# Binding a zinc-ribbon domain-containing protein from Dermabacter

The target is a zinc-ribbon domain-containing protein from Dermabacter.

Target sequence: MTPEISSQWHPTKNGNLRLADVSPESRRMVWWRDPVCGHEFQATPRERDKYERWRYPVCHTILDSLAYHYPEVAEEWSPDNPLSSWEIRPNTSQLAEPPLWVCKNDPAHVWRAMPAARVNGS

Starting minibinder: SRRLRRRLRQLRRLLAELDDPLIRRLYERHKRTDPNVAGLSFEEFAAFSRRVVQHDIREVREEIRREAQ

Computed backbone of the complex, before any changes:
């Protein structure tokens, strides 16, 4: 576990259980508290270790987005899409069809692609 | 460094664009599938969301300051 995740171990709601007593692979539901925003939540150590340090419930909606992680790619996200680039993850599979993009250098150049294709190499 | 200053500009833009309508759309979508979000009021979710971005801005500013020394 990273220092950021380790700092989120709840100081009182886990009783005698300490962070050192659980493996990063543990599926035991335990208490966490974000020292930055104060949000208290339950998650397994496995879930907490699987993602970056901001992938706790509040930060998932902000820190998981295409706009946050790939702002230069998000500049080509079409405003004609029903969702904004703040509302989707870079690796989402939950879109009914590939979203629209508009080239920054040629506004007549519009195409469809899944976000994963844009972030992985195109 | 140029990388850190670019990130700082991006984070400031993110904070400015996180208005109540956007945060409400995120809140309503995610509370349907995440009990940790469903347990929050909109006001709590909005406050928590902004605090995270403000913290990230402070961290980048501090790193820029450390590199300048």
């Amino acid at each position: 576990m990273t220092p950021e995740i380790s700092s989120q171990w709840h100081p009182t709601k886990n009783g005698n259980l300490r962070l050192a007593d659980v493996s990063p692979e543990s599926r035991r539901m335990v208490w966490w508290r974000d020292p930055v925003c104060g949000h208290e939540f339950q998650a397994t150590p496995r879930e907490r270790d699987k993602y970056e340090r901001w992938r706790y419930p509040v930060c998932h909606t902000i820190l998981d987005s295409l706009a946050y992680h790939y702002p230069e790619v998000a500049e080509e996200w079409s405003p004609d899409n029903p969702l904004s680039s703040w509302e989707i993850r870079p690796n989402t599979s939950q879109l009914a069809e590939p979203p629209l993009w508009v080239c920054k250098n040629d506004p007549a150049h519009v195409w469809r692609a899944m976000p994963a294709a844009r972030v992985n190499g195109s | 460094s140029r990388r850190l200053r670019r990130r700082l500009r991006q984070l400031r833009r993110l904070l400015a664009e996180l208005d109540d309508p956007l945060i409400r759309r995120l809140y309503e979508r995610h509370k349907r599938t995440d009990p940790n979000v469903a347990g929050l009021s909109f006001e709590e979710f909005a406050a928590f969301s902004r605090r995270v971005v403000q913290h990230d801005i402070r961290e980048v500013r501090e790193e820029i300051r450390r590199e300048a020394q």

Every structure and binding change described here is computed by a model, not measured.

## Around target H39, Y68 and W86

The first design makes the binder substitutions N36→A and V53→L. Loop residue N36 rests on target F41 and hydrogen-bonds to the target Q42 backbone, while V53, in helix 3, only grazes target I62. The variant behaves as a much improved binder in the model. A36 makes a backbone hydrogen bond to target H39, and L53 lies against target I62 and Y68. Leucine's extra reach probably buries more hydrophobic surface, though either change could be responsible. Both carry forward.

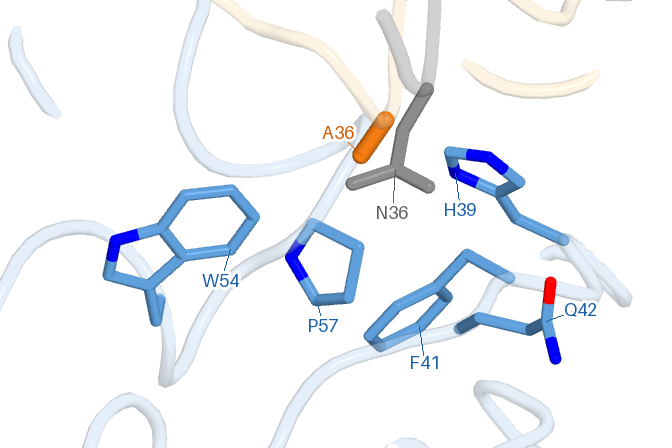
N36→A, with the old side chain gray, the new one orange, and target residues including H39, F41 and Q42 blue. Dashes in these pictures mark polar contacts in a single prediction; the text follows the consensus of the predictions, so the two can differ.

Next come R7→E and E17→H in helix 1, where R7 brushes target Y68 and P71, and E17 hydrogen-bonds to target W86. Predicted binding falls far short of the best design so far. No reliable pose emerges, so contacts cannot explain the loss.

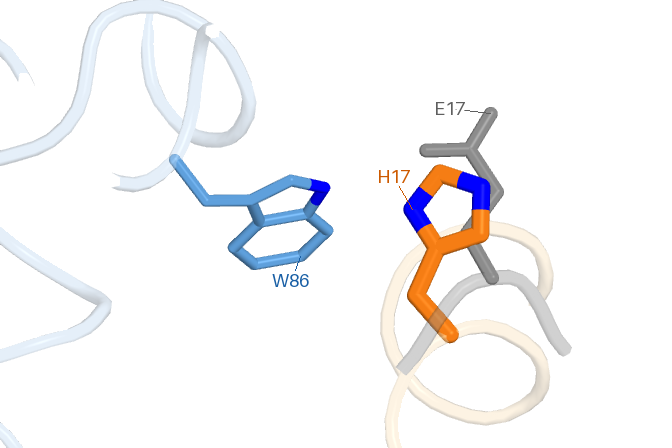
E17→H beside target W86, with the variant overlaid on the earlier design's pose.

The next design combines L22→I, D34→Y and D56→S. L22, in helix 2, touches target W86, loop residue D34 has no regular partner, and D56, in helix 3, hydrogen-bonds to target Y68. Built into the best design so far, these substitutions tighten predicted binding, and all are kept. I22 still meets target W86, S56 keeps the hydrogen bond while settling against target Y68, and Y34 reaches target R53 and P57. Its broad ring plausibly adds packing that a short aspartate cannot supply, but its share is not isolated.

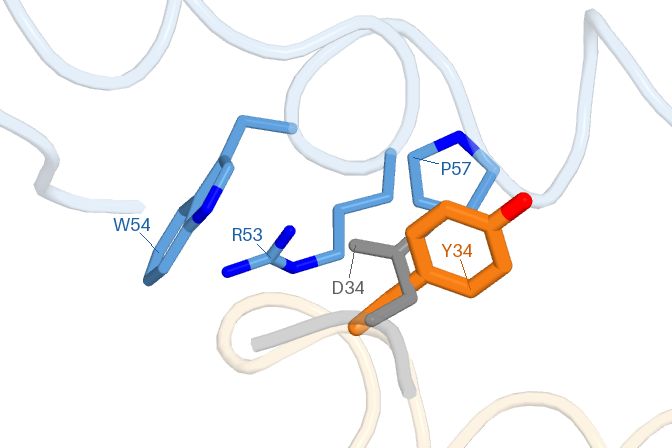
D34→Y with target R53, W54 and P57.

Now consider R6→Y, L18→I and R51→H. R6, in helix 1, forms a salt bridge with target E72, and loop residue L18 touches target W86. R51, in helix 3, lies on target C37 and hydrogen-bonds to its backbone. This design is predicted to bind more loosely and is set aside. Y6 hydrogen-bonds to target E72, I18 stays on target W86, and H51 moves to target V36. Giving up the arginines' charge pairing and reach may be the cost.

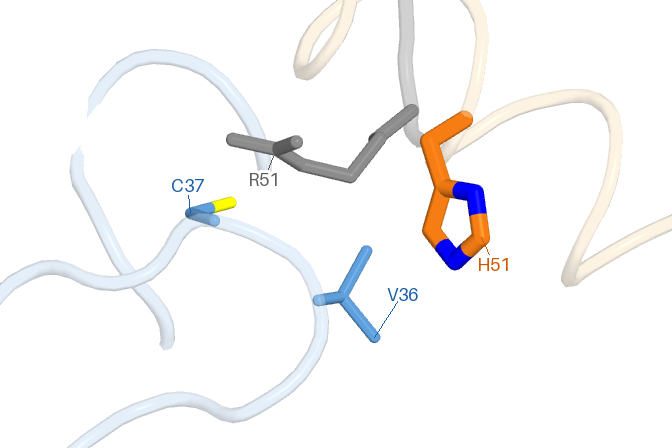
R51→H with target V36 and C37.

L26→Y changes a helix 2 residue lying against target W86 and E87, while L40→I changes a loop residue on target H39. Think of the pair as a large downgrade to predicted binding. The model cannot place the binder with confidence, so a poor fit of the bulkier tyrosine or differently branched isoleucine is only a guess.

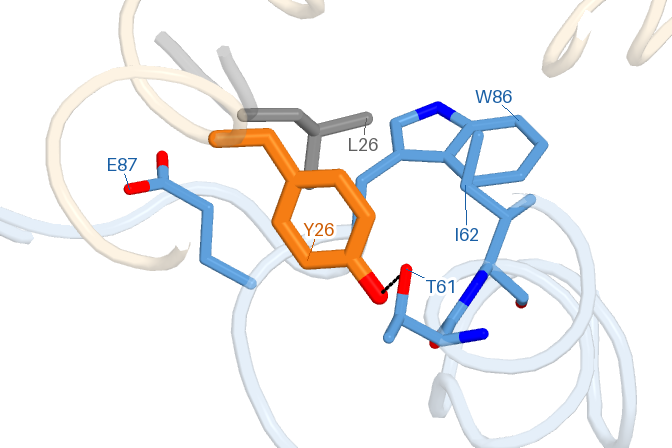
L26→Y with target T61, I62, W86 and E87.

## Target W86, E87 and the R53–W54 patch

The next design carries L14→A, L18→M and R29→E. L14, in helix 1, nestles against target A67, Y68 and W86, and L18 shares that tryptophan. R29, in helix 2, forms a salt bridge with target E87. The variant is modelled as a severely compromised binder. The pose shifts, none of the new residues holds a contact, and binder I22 leaves target W86. Alanine is probably too small for this aromatic patch, and glutamate may repel target E87.

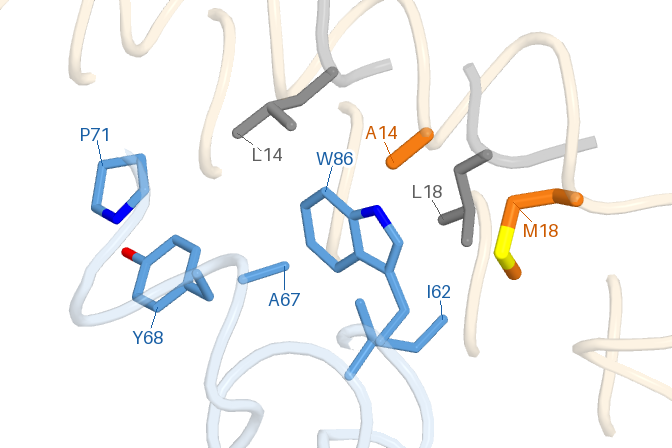
L14→A and L18→M with target A67, Y68 and W86.

Q10→L, R25→T, T33→V and Y34→D come together. Q10, in helix 1, touches target P71. In helix 2, R25 pairs with target E87 and hydrogen-bonds to the target P82 backbone, while T33 skims target R53. Y34 covers target R53 and P57. Computed binding greatly underperforms the best design so far. In a shifted pose, L10 still meets target P71, but T25 and D34 make only glancing contacts and V33 has no steady partner. The shorter residues at 25 and 34 likely cannot span the same gaps.

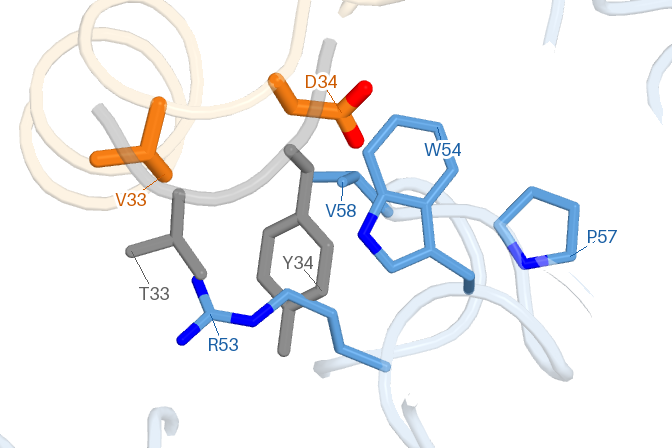
Y34→D and T33→V with target R53, W54, P57 and V58.

L14→K and L18→Y replace two leucines on target W86, the first of which also meets target A67 and Y68. Introduced into the best design so far, they sharply loosen predicted binding. There is no trustworthy pose to inspect, but burying a charge would be costly, and a larger ring could crowd the tryptophan.

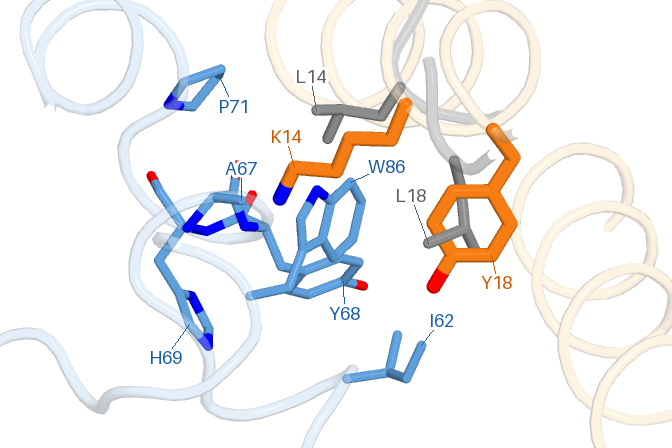
L14→K and L18→Y near target A67, Y68 and W86, with the variant overlaid on the earlier design's pose.

Another design combines R25→L, R29→L, Y34→E and L40→F. Both arginines form salt bridges with target E87, Y34 lies on target R53 and P57, and L40 touches target H39. This binder is expected to hold the target far more loosely. Its placement is uncertain, although leaving target E87 without either positive partner is a plausible contributor.

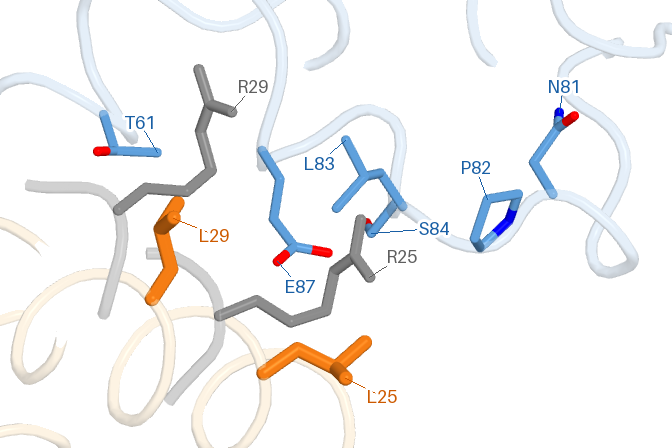
R25→L and R29→L with target P82, L83 and E87.

P35→I and L40→N alter the binder's second loop, where P35 rests on target W54 and L40 on target H39. They amount to a major downgrade in modelled binding, with no dependable pose. Proline restricts the backbone and leucine offers a nonpolar surface, so the loop may lose both shape and packing.

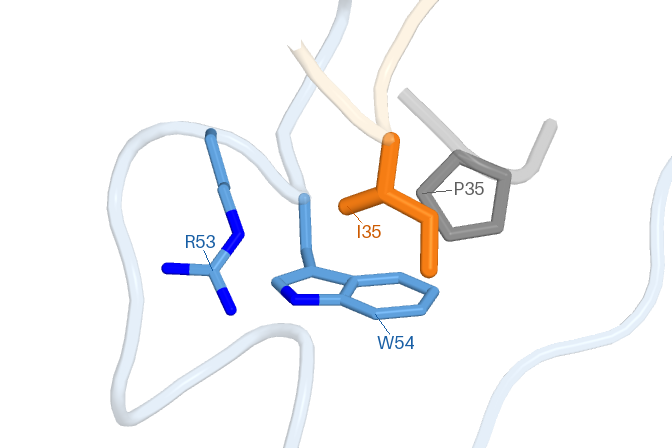
P35→I near target R53 and W54, with the variant overlaid on the earlier design's pose.

## Target Y68 and the C37–H39 stretch

L11→N replaces a helix 1 residue on target Y68, and R25→N replaces a partner of target P82 and E87. In the prediction, the variant behaves as a much weaker binder. N11 scarcely reaches target Y68, and N25 only brushes target E87. Short, polar and neutral, asparagine seems to supply neither leucine's hydrophobic surface nor arginine's charge.

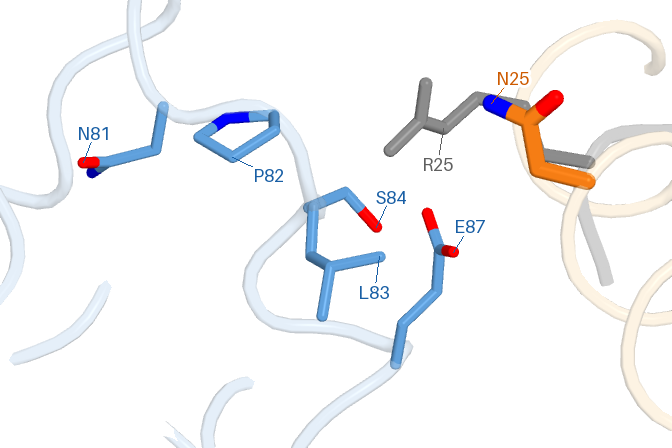
R25→N with target P82, L83 and E87.

Next are L11→D, L14→I, Y34→E and A36→R. Both leucines touch target Y68, with L14 also on target A67 and W86. Y34 meets target R53 and P57, and A36 meets target H39 and F41. Predicted binding trails the best design so far by a wide margin. The binder docks differently: D11 has no stable contact, I14 sits on target H39, and E34 and R36 move to target Y68. Adding charges at these packing positions probably disfavors the original arrangement.

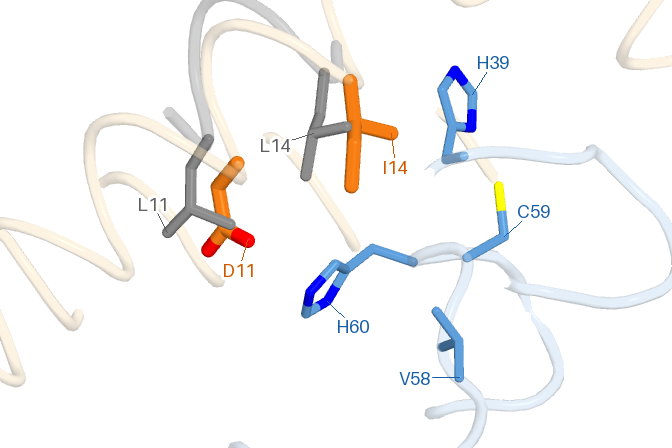
L14→I and L11→D near target H39, V58, C59 and H60, with the old binder overlaid on the new pose.

L11→I now joins F48→Y, S49→A and E63→A, the latter three in helix 3. L11 touches target Y68, and F48 spans target C37, G38 and H39. S49 grazes target V58 and I62, while E63 has no regular partner. Added to the best design so far, the set tightens computed binding and carries forward. I11 and Y48 keep the same partners, A49 skims target I62, and A63 stays out of contact. Elsewhere, binder H30 gains target V58, while binder R51 loses its hydrogen bond to target C37. These contacts do not clearly explain the gain, though alanine's preference for helices may help.

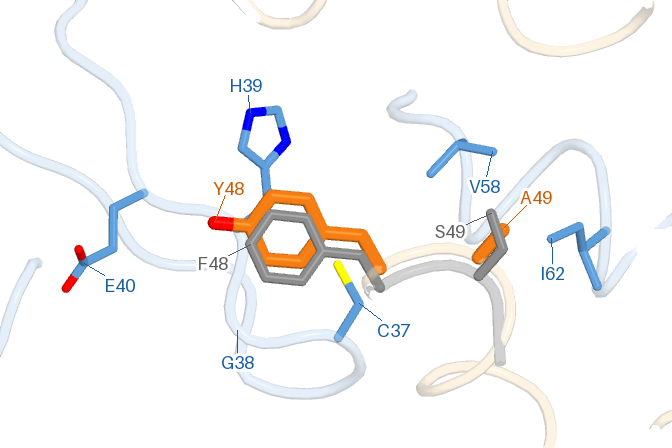
F48→Y and S49→A with target C37, G38, H39, V58 and I62.

The following design makes Y34→F, L40→M, Y48→V and A49→L. Y34 now rests on target R53 and Y56, L40 on target H39, and Y48 on target C37 through H39, while A49 lightly touches target I62. The variant is predicted to bind much more loosely, and its pose is unresolved. One possibility is that valine cannot cover the surface that either aromatic ring covers from position 48.

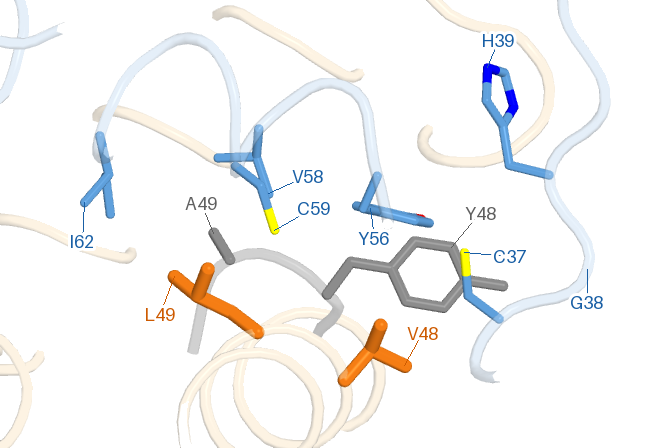
Y48→V and A49→L with target C37, G38, H39, V58 and I62.

## From target V58 and I62 to E87

H30→M is paired with A49→L. H30, in helix 2, contacts target V58 and T61 and hydrogen-bonds to the threonine, while A49 just reaches target I62. Read this pair as a steep downgrade to expected binding. The pose shifts, with M30 on target E87 and L49 against target I62, and binder I22 loses target W86. Methionine cannot reproduce histidine's hydrogen bond, and the larger leucine may push the binder out of position.

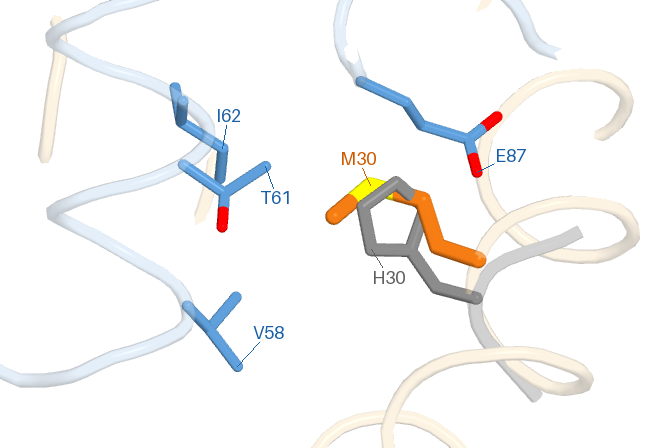
H30→M near target V58, T61 and E87, with the old binder overlaid on the new pose.

L18→A, I22→L and P35→I follow. L18 and I22 both touch target W86, and P35 lies on target R53 and W54. The modelled variant is a badly compromised binder. L22 meets target I62 and W86, but A18 and I35 lose steady contact, and binder L14 leaves target A67 and Y68. Since earlier designs accommodate L22, the changes at 18 and 35 are the likelier causes.

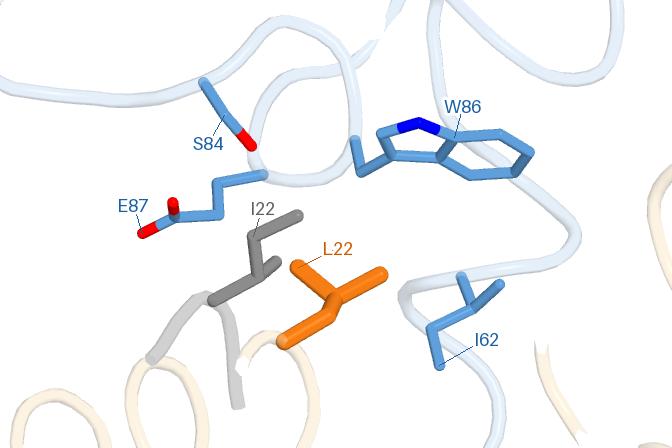
I22→L with target I62, S84, W86 and E87.

Y48→H and A49→V change the ring lying across target C37 through H39 and its small neighbor beside target I62. In the model, binding falls well below the best design so far. H48 moves to target V36 and V58, V49 presses on target I62, and binder R51 loses target C37. The smaller, more polar ring may fit less well, and extra bulk at 49 may again interfere.

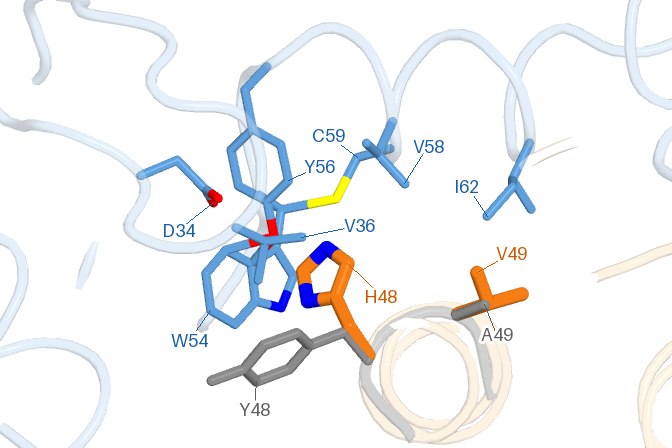
Y48→H and A49→V near target V36, V58 and I62, with the old binder overlaid on the new pose.

I22→G, R25→L and R51→L are tried together. I22 touches target W86, R25 engages target P82, L83 and E87, and R51 lies on target C37. Placed in the best design so far, they greatly loosen predicted binding. No convincing pose is available, but glycine offers no packing side chain and may destabilize helix 2, while leucine at 25 cannot form a salt bridge.

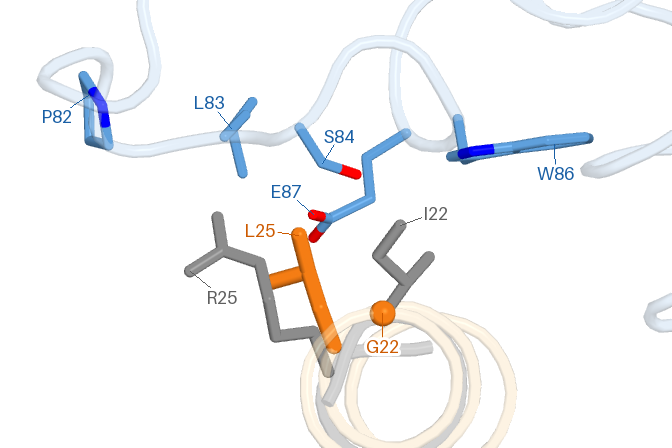
R25→L and I22→G near target P82, W86 and E87, with the variant overlaid on the earlier design's pose.

## The whole interface

The best design overall carries L11→I, L22→I, D34→Y, N36→A, F48→Y, S49→A, V53→L, D56→S and E63→A. Its interface is confidently modelled, and it is predicted to bind far better than the start.

Final sequence: SRRLRRRLRQIRRLLAELDDPIIRRLYERHKRTYPAVAGLSFEEFAAYARRVLQHSIREVREAIRREAQ

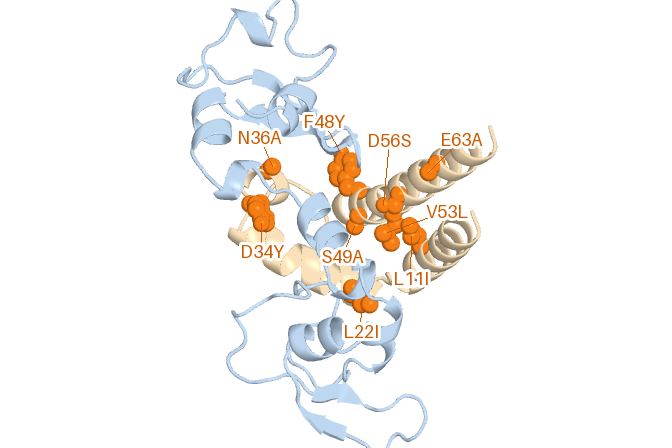
The final complex, with the target pale blue, the binder pale orange, and side chains that differ from the start as orange spheres.

Because substitutions always come in groups, preferences at single positions are inferences. The predictions favor aliphatic side chains over target I62, Y68 and W86: leucine at binder positions 14, 18 and 53, and isoleucine or leucine at 11 and 22. Nearby, binder S56 supplies a small hydrogen-bonding partner for target Y68. They also favor long, positive side chains at binder positions 25 and 29 facing target E87, and histidine at 30 beside target T61.

Across target C37 through H39, the model prefers a large aromatic ring at binder position 48, supported by R51 and a small residue at 49. In the binder's second loop, it favors Y34 and P35 around target R53, alanine at 36 against target F41, and leucine at 40 on target H39.

The predictions argue against charging or truncating the binder's hydrophobic contacts, removing the arginines that face target E87, replacing the loop's proline or L40, and enlarging binder position 49.